Nanobody variants against tubulin-specific chaperone A

The site on tubulin-specific chaperone A from Leotiomycetes posed a problem of mixed chemistry: its helices set glutamates and arginines beside nonpolar side chains, so a binder had to cover hydrophobic surface while accommodating nearby charges. The binder was a nanobody (VHH). All structures and outcomes here were computed from a model of the interface, and none was measured.

Target sequence: MAPPTPLAIATSSVNRLIKEEASYHKELSSQEARLAKLQDSTQEDENAEYQLKQERTAIEETRAVFPPLRQRIEDALEKLKDQLEAGQANGASEAEITAATETIENAKLAVSKK

Starting nanobody: DVQLVESGGGLVQPGGSLRLSCAASGFTIEDYTMGWFRQAPGKEREFIGAIVPVVGLKFYAVSVKGRFTISRDNSKNTLYLQMNSLRPEDTAVYYCAAGRGARIRLEDIKYWGQGTLVTVSS

The two are predicted to dock like this:
């Protein structure tokens, strides 16, 4: 088994970051659903207020992850594009080129905002 | 074969400092949100702080913010807790934990350590 190429390493790095961002979006959605349930409660006990504070804090913490994570994705994407150019010039395998190209498209979708 | 082993607990005077270590085996700490919890006698387990995978953002409970610092050494697969300006109310068993998400909820914790006792007393 040959060691992974720089192109394969760069491809894997971007894919890992995209997967992690997707998992934080799922976590945020789950947190927001729990908050909505807590807000719809007519509870007046101190336990309900504590739970609301905890869930709001968790949401803030999850949201704080996105800016630095997106910056890491953009930086990794630039490195991947550089490695793809180098790999194409240096005879990288067709499989590596295809994986890198697909990963670039996926990263562009992940960081796109509308 | 997963293990989290805490060490570094002990007796310290108020205002003192102590550093806890958590050596992990059987998994890679970089893949999890790693955190610290503590449990004082007769109380529920309390979140202290956590460090998220990859980007390494750190989150702390209000009661310890500014006094405690979480760090990790991925090459040694070890999590640390630096505790400064210790108070008697910091007396507790401290637990290392691994879970998912930015904030580790008790129900989301996958692995726990066995705990190390910290006593802050004159």
């Amino acid at each position: 088994m040959a060691p992974p190429t720089p192109l394969a390493i760069a491809t894997s790095s971007v894919n890992r970051l995209i997967k992690e961002e997707a998992s934080y979006h799922k976590e945020l959605s789950s947190q927001e659903a729990r908050l909505a349930k807590l807000q719809d409660s007519t509870q007046e006990d101190e336990n309900a207020e504590y739970q609301l504070k905890q869930e709001r804090t968790a949401i803030e913490e999850t949201r704080a992850v996105f800016p630095p994570l997106r910056q890491r994705i953009e930086d990794a994407l630039e490195k991947l594009k550089d490695q793809l150019e180098a790999g194409q010039a240096n005879g990288a395998s067709e499989a590596e080129i295809t994986a890198a190209t697909e990963t670039i498209e996926n990263a562009k979708l992940a960081v796109s905002k509308k | 074969d997963v293990q989290l082993v805490e060490s570094g607990g002990g007796l310290v005077q108020p205002g003192g400092s102590l550093r806890l270590s958590c050596a992990a085996s059987g998994f890679t700490i970089e893949d999890y949100t790693m955190g610290w919890f503590r449990q004082a006698p007769g109380k529920e387990r309390e979140f202290i702080g956590a460090i998220v995978p990859v980007v390494g953002l750190k989150f702390y409970a209000v009661s310890v913010k500014g006094r405690f610092t979480i760090s990790r050494d991925n090459s040694k697969n070890t999590l640390y807790l630096q505790m400064n300006s210790l108070r008697p109310e910091d007396t507790a068993v401290y637990y290392c934990a691994a879970g998912r998400g930015a904030r580790i909820r008790l129900e989301d914790i996958k692995y726990w350590g066995q705990g190390t006792l910290v006593t802050v007393s004159s």

Numbering runs sequentially along each chain and follows no antibody scheme. Each variant was built on and compared with the template, meaning the best design up to that point.

1. E30D shortened Glu30 in CDR1, which had no lasting contact with the target. The calculation favored the swap, and the variant became the template. Asp30 made a backbone hydrogen bond with target Arg16, while binder Val54, Val55 and Phe59 gained contacts with target Arg72, Pro68 and Val65, respectively. The shorter acid may have helped CDR1 and CDR2 settle against the helices.

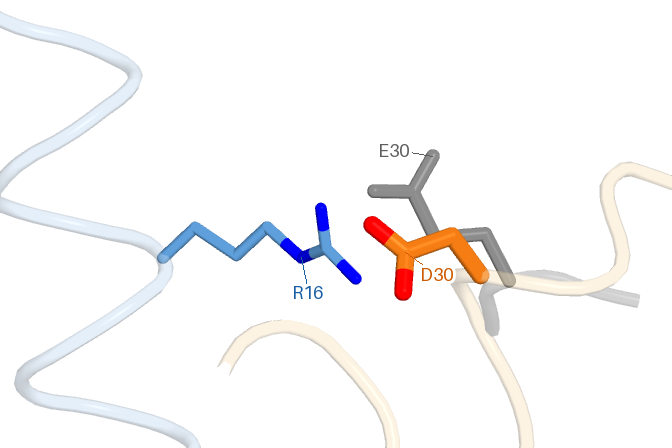
E30D is shown near target Arg16, with the old side chain gray, the new one orange and target residues blue. In every panel, a dashed line is a polar contact in that particular model; a bond that most other predictions lack is treated as absent in the text.

2. R103Y replaced Arg103 in CDR3, which formed a salt bridge with target Glu61. The predicted effect was positive, and the swap was carried forward. Tyr103 lay against target Gln54 and Ala58 and made a backbone hydrogen bond with Glu27. Binder Ala102 gained contact with target Tyr24, although Phe59 lost its contact with target Val65. Packing a ring against the helix was apparently worth more than the ion pair.

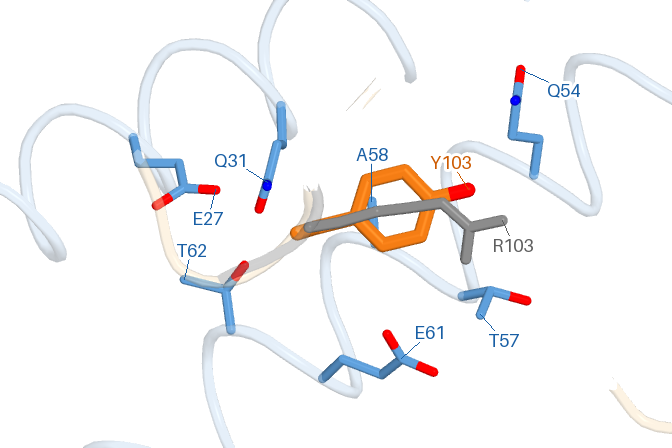
R103Y is shown with target residues including Glu27, Gln54, Ala58 and Glu61.

3. G101E added an acidic side chain to CDR3 at Gly101, which only grazed target Tyr24 and Glu27. The variant was strongly disfavored by the calculation. It could not be placed reliably on the target, but crowding and repulsion from Glu27 were plausible causes.

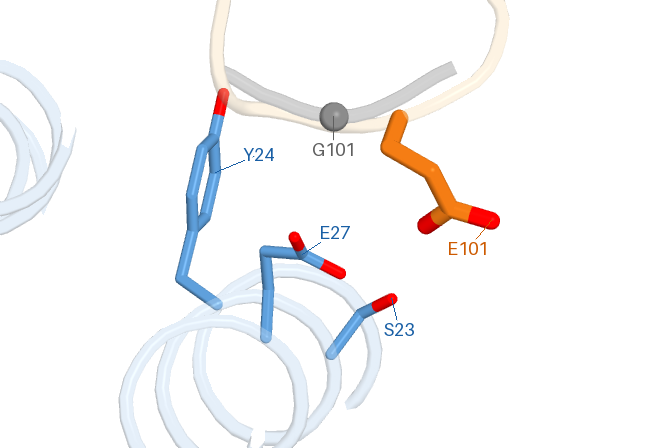
G101E is shown beside target Ser23, Tyr24 and Glu27.

4. D31G removed the side chain of Asp31 in CDR1, which in the template formed a salt bridge with target Arg16. The predicted effect was about neutral, and the template kept Asp31. Gly31 made no persistent contact, suggesting that the salt bridge contributed little overall.

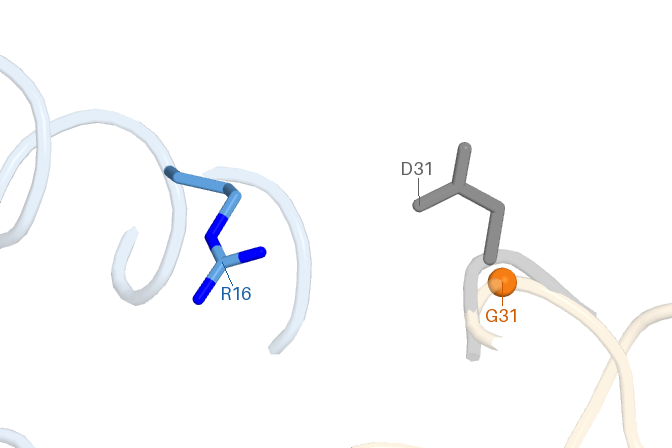
D31G is shown with target Arg16.

5. F59Y added a hydroxyl to Phe59 in CDR2, whose ring rested against target Glu61. The calculation disfavored this variant. Tyr59 still met Glu61, so the contacts did not explain the loss; the hydroxyl may have been costly to shield from water.

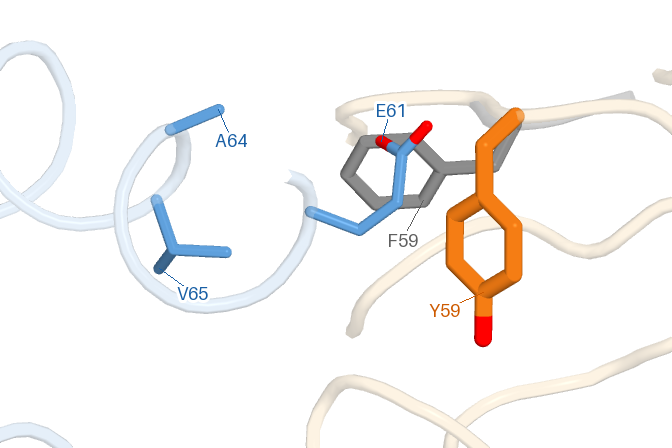
F59Y is shown against target Glu61, Ala64 and Val65.

6. R105N replaced Arg105 in CDR3, which formed a salt bridge with target Glu55 while lying near the like charge of Arg34. The predicted effect was strongly negative. No dependable binding geometry emerged. Losing the long, positive reach to Glu55 probably outweighed any relief from repulsion.

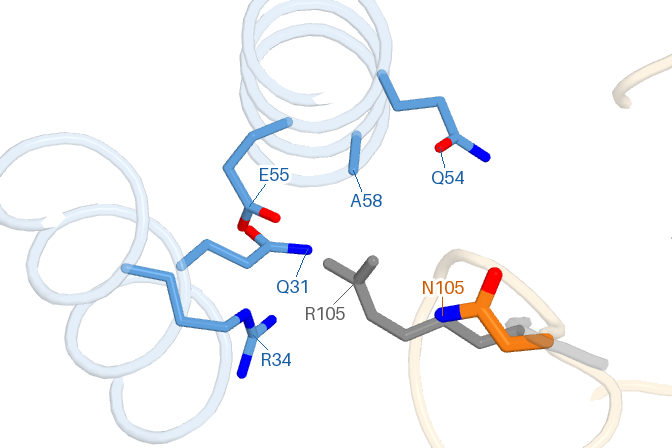
R105N is shown with target residues including Arg34 and Glu55.

7. D31W put a large aromatic ring in place of binder Asp31, the partner of target Arg16. This swap was heavily disfavored by the calculation. Trp31 only brushed target Arg16 and Glu20. Since glycine had been tolerated here, poorly accommodated bulk was a likelier cause than the missing salt bridge.

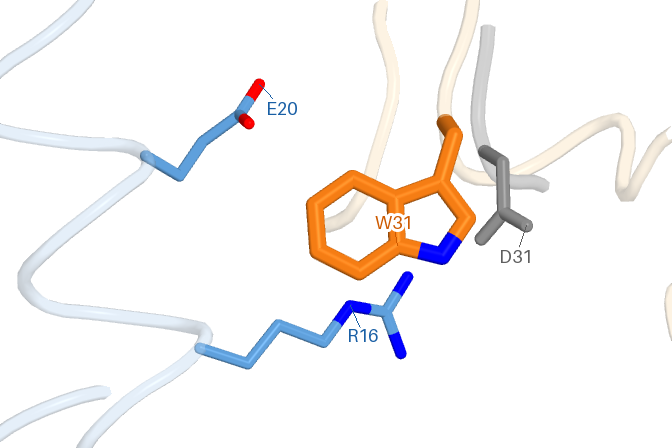
D31W is shown near target Arg16 and Glu20.

8. V55T+A102L altered two loops. Val55 in CDR2 had lain against target Pro68 and Leu69, while Ala102 in CDR3 touched target Tyr24 and Thr62 and made a backbone hydrogen bond with Glu27. The pair had a large negative predicted effect, and its placement was uncertain. A hydroxyl on a nonpolar patch or excess bulk at position 102 could each have been responsible.

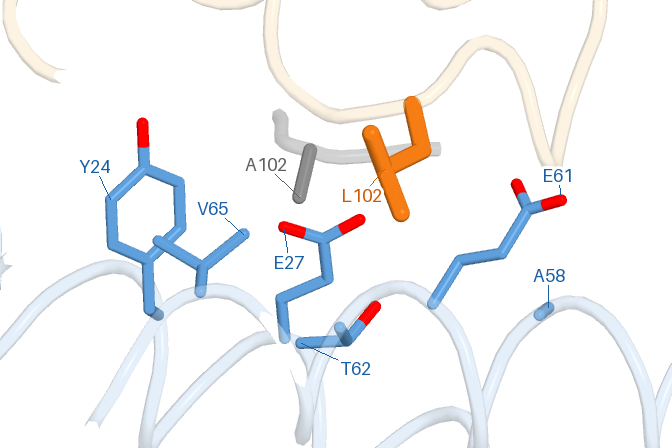
A102L is shown near target Tyr24, Glu27 and Thr62, with the variant laid onto the earlier design's pose.

9. D31L exchanged binder Asp31, with its salt bridge to target Arg16, for a branched hydrophobic residue. The calculation disfavored it by a wide margin. The nanobody shifted on the target, and Leu31 made only glancing contact with target Glu20. As with tryptophan, nonpolar bulk seemed ill suited to these charged surroundings.

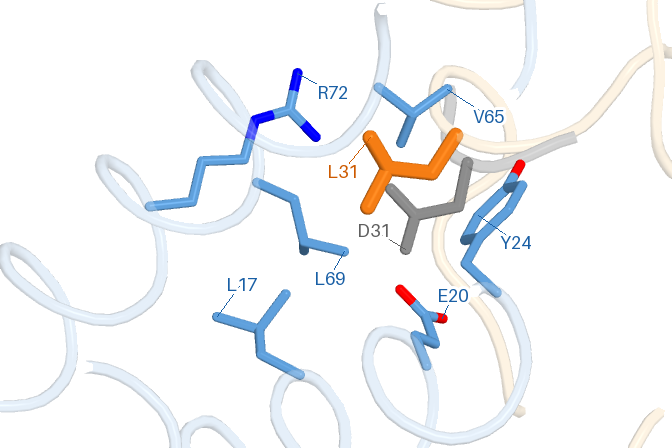
D31L is shown with target residues including Leu17, Glu20 and Tyr24, with the old binder laid onto the new pose.

10. A102R+Y103I changed adjacent CDR3 residues. Ala102 had touched target Tyr24 and Thr62, Tyr103 had touched target Gln54 and Ala58, and both made backbone hydrogen bonds with Glu27. The predicted effect was sharply negative, and the model gave no trustworthy arrangement of the complex. Arginine may have been too long, or isoleucine a poor substitute for the flat ring; the effects could not be separated.

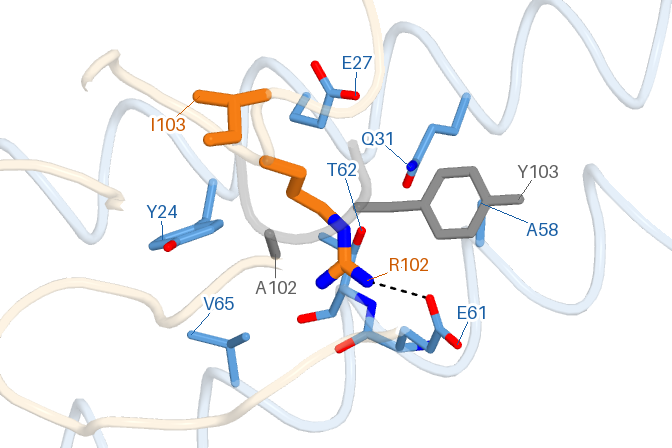
A102R+Y103I is shown with target residues including Tyr24, Glu27, Ala58 and Thr62.

11. F59N replaced the ring of binder Phe59, which lay against target Glu61, with a small amide. The swap was disfavored by the calculation. Asn59 still reached Glu61, as tyrosine had, so both results hinted that added polarity was unwelcome even with that contact intact.

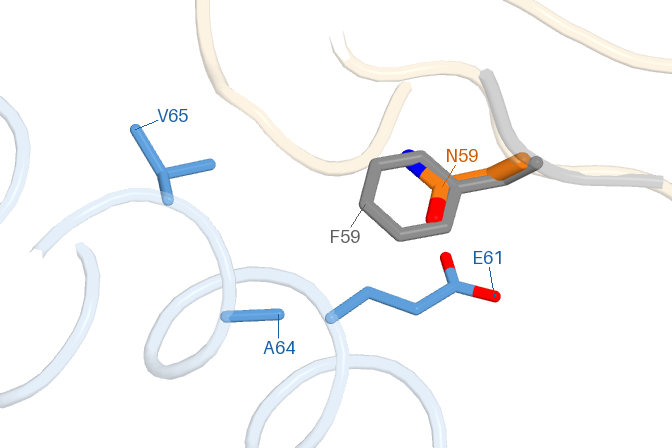
F59N is shown beside target Glu61, Ala64 and Val65.

12. A102V+I104M combined two CDR3 swaps: Ala102 sat against target Tyr24 and Thr62, whereas Ile104 had no stable target contact. The calculation favored the pair, which became the template. Val102 kept those contacts and the backbone hydrogen bond with target Glu27, and added Glu61 and Val65. Binder Phe59 regained target Val65, while Met104 found no steady partner. Snugger filling by valine was a plausible explanation, but neither swap was tested alone.

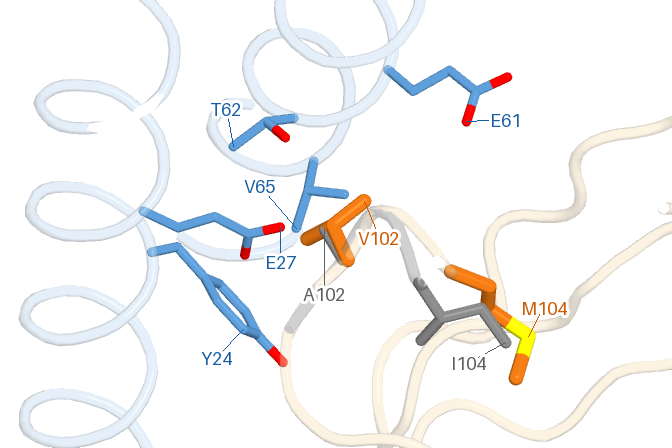
A102V+I104M is shown with target Tyr24, Glu27, Glu61, Thr62 and Val65.

13. V102H introduced an imidazole ring where binder Val102 nestled among target Tyr24, Glu61, Thr62 and Val65. A strongly negative effect was predicted, with no reliable docked position. Histidine was probably too large or too polar for a space that accepted alanine and valine.

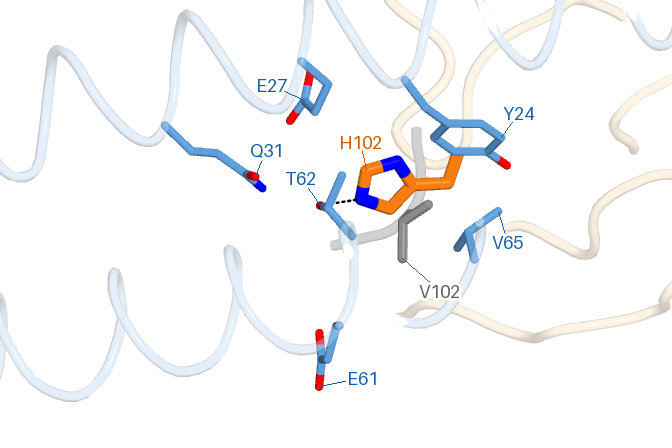
V102H is shown among target residues including Tyr24, Glu61, Thr62 and Val65.

14. F59L+G101A changed binder Phe59, now against target Glu61, Ala64 and Val65, and binder Gly101, which skimmed target Tyr24 and Glu27. The predicted effect was negative. Leu59 retained only Glu61, Ala101 lightly touched Glu27, and binder Val102 lost contact with Glu61. Either the missing ring or the added methyl could have loosened the packing.

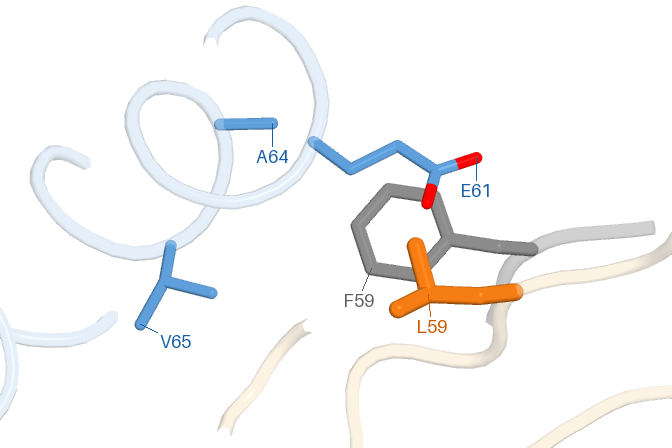
F59L is shown with target Glu61, Ala64 and Val65.

15. F59V+G101E replaced the same binder residues, the ring over target Glu61, Ala64 and Val65 and the glycine near target Tyr24 and Glu27. The calculation strongly disfavored the combination. Val59 kept only Glu61, which binder Val102 again lost, and Glu101 pressed against the like charge of target Glu27. Repulsion would fit the result for G101E alone, although the smaller residue at 59 may have contributed.

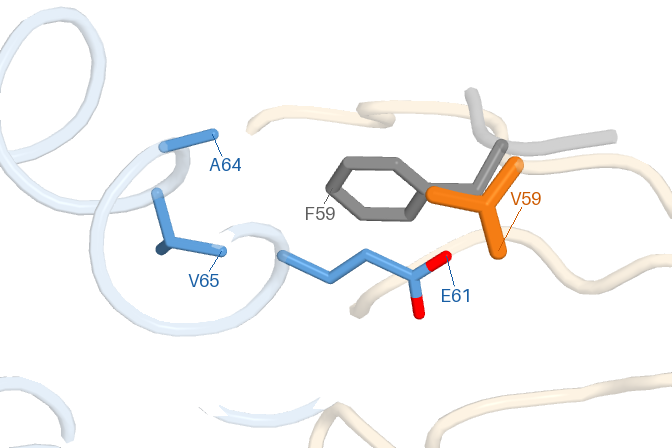
F59V is shown near target Glu61, Ala64 and Val65.

16. R105T put a short, neutral side chain in place of binder Arg105, which paired with target Glu55 near Arg34. The predicted effect was large and negative, and the binding geometry was unresolved. Like asparagine, threonine presumably could not make up for the salt bridge.

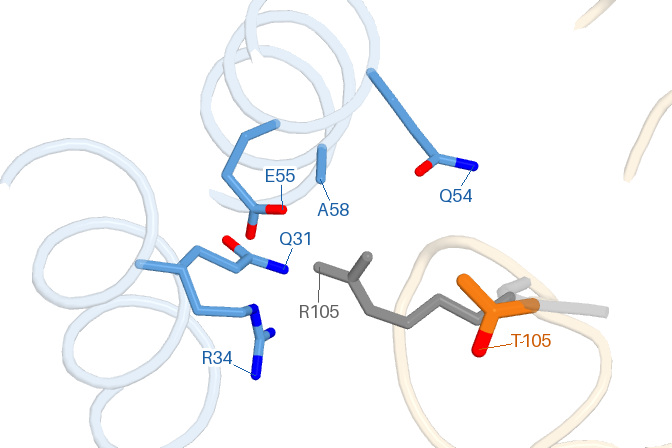
R105T is shown near target Arg34 and Glu55, with the variant laid onto the earlier design's pose.

17. L106E placed an acid in CDR3 at Leu106, which had no regular contact with the target. The calculation was essentially indifferent, and the template kept leucine. Glu106 also lacked a steady partner, consistent with a position outside the interface.

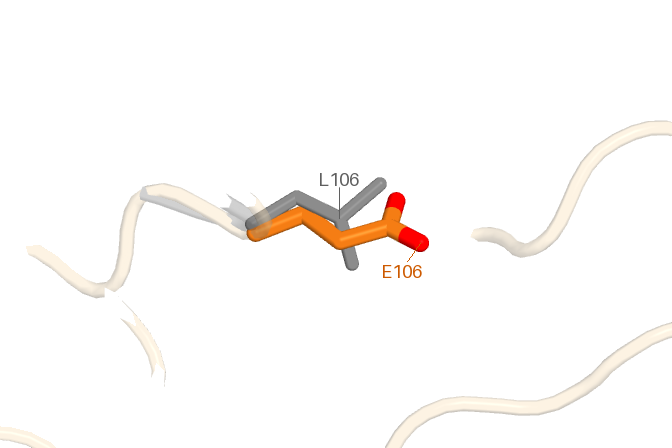
L106E is shown with no target residue close enough to be drawn.

18. G101S+R105S put serines at binder Gly101, lightly touching target Tyr24 and Glu27, and binder Arg105, paired with target Glu55. The variant was greatly disfavored by the calculation and could not be positioned with confidence. Earlier swaps suggested that losing Arg105 was sufficient, leaving the role of Ser101 unknown.

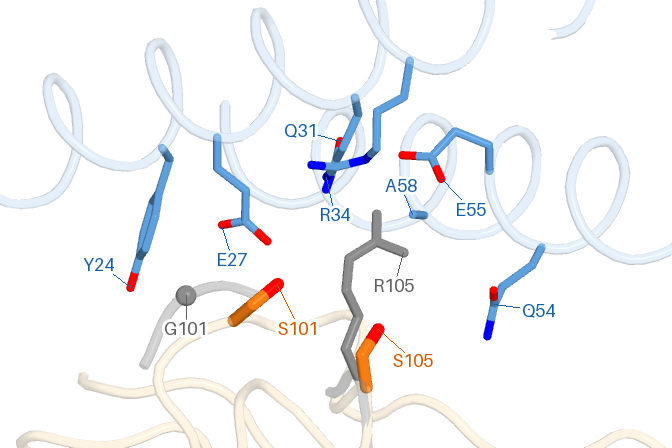
G101S+R105S is shown near target Tyr24, Glu27, Arg34 and Glu55, with the variant laid onto the earlier design's pose.

The best design overall was variant 12, carrying E30D+A102V+R103Y+I104M. The calculation strongly favored it over the start, and its interface was predicted with confidence.

Final nanobody: DVQLVESGGGLVQPGGSLRLSCAASGFTIDDYTMGWFRQAPGKEREFIGAIVPVVGLKFYAVSVKGRFTISRDNSKNTLYLQMNSLRPEDTAVYYCAAGRGVYMRLEDIKYWGQGTLVTVSS

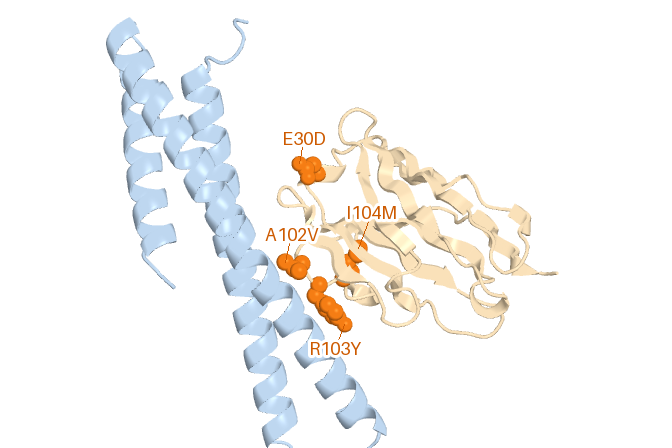
The whole final complex is shown with the target pale blue, the binder pale orange and the side chains that differ from the start as orange spheres.

Against this target, the predictions favored a CDR3 with glycine at 101 beside target Glu27, a compact nonpolar residue such as valine at 102, tyrosine at 103 against target Gln54 and Ala58, and arginine at 105 reaching target Glu55. In CDR2 they favored phenylalanine at 59, which joined binder Val52, Val55 and Leu57 in covering the target's Ala64, Val65, Pro68 and Leu69. In CDR1, aspartate was preferred to glutamate at 30 near target Arg16, while the salt bridge from 31 appeared dispensable. The predictions argued against hydrophobic bulk at 31, polar groups at 59, an acid at 101, large side chains at 102 and short, neutral replacements for Arg105.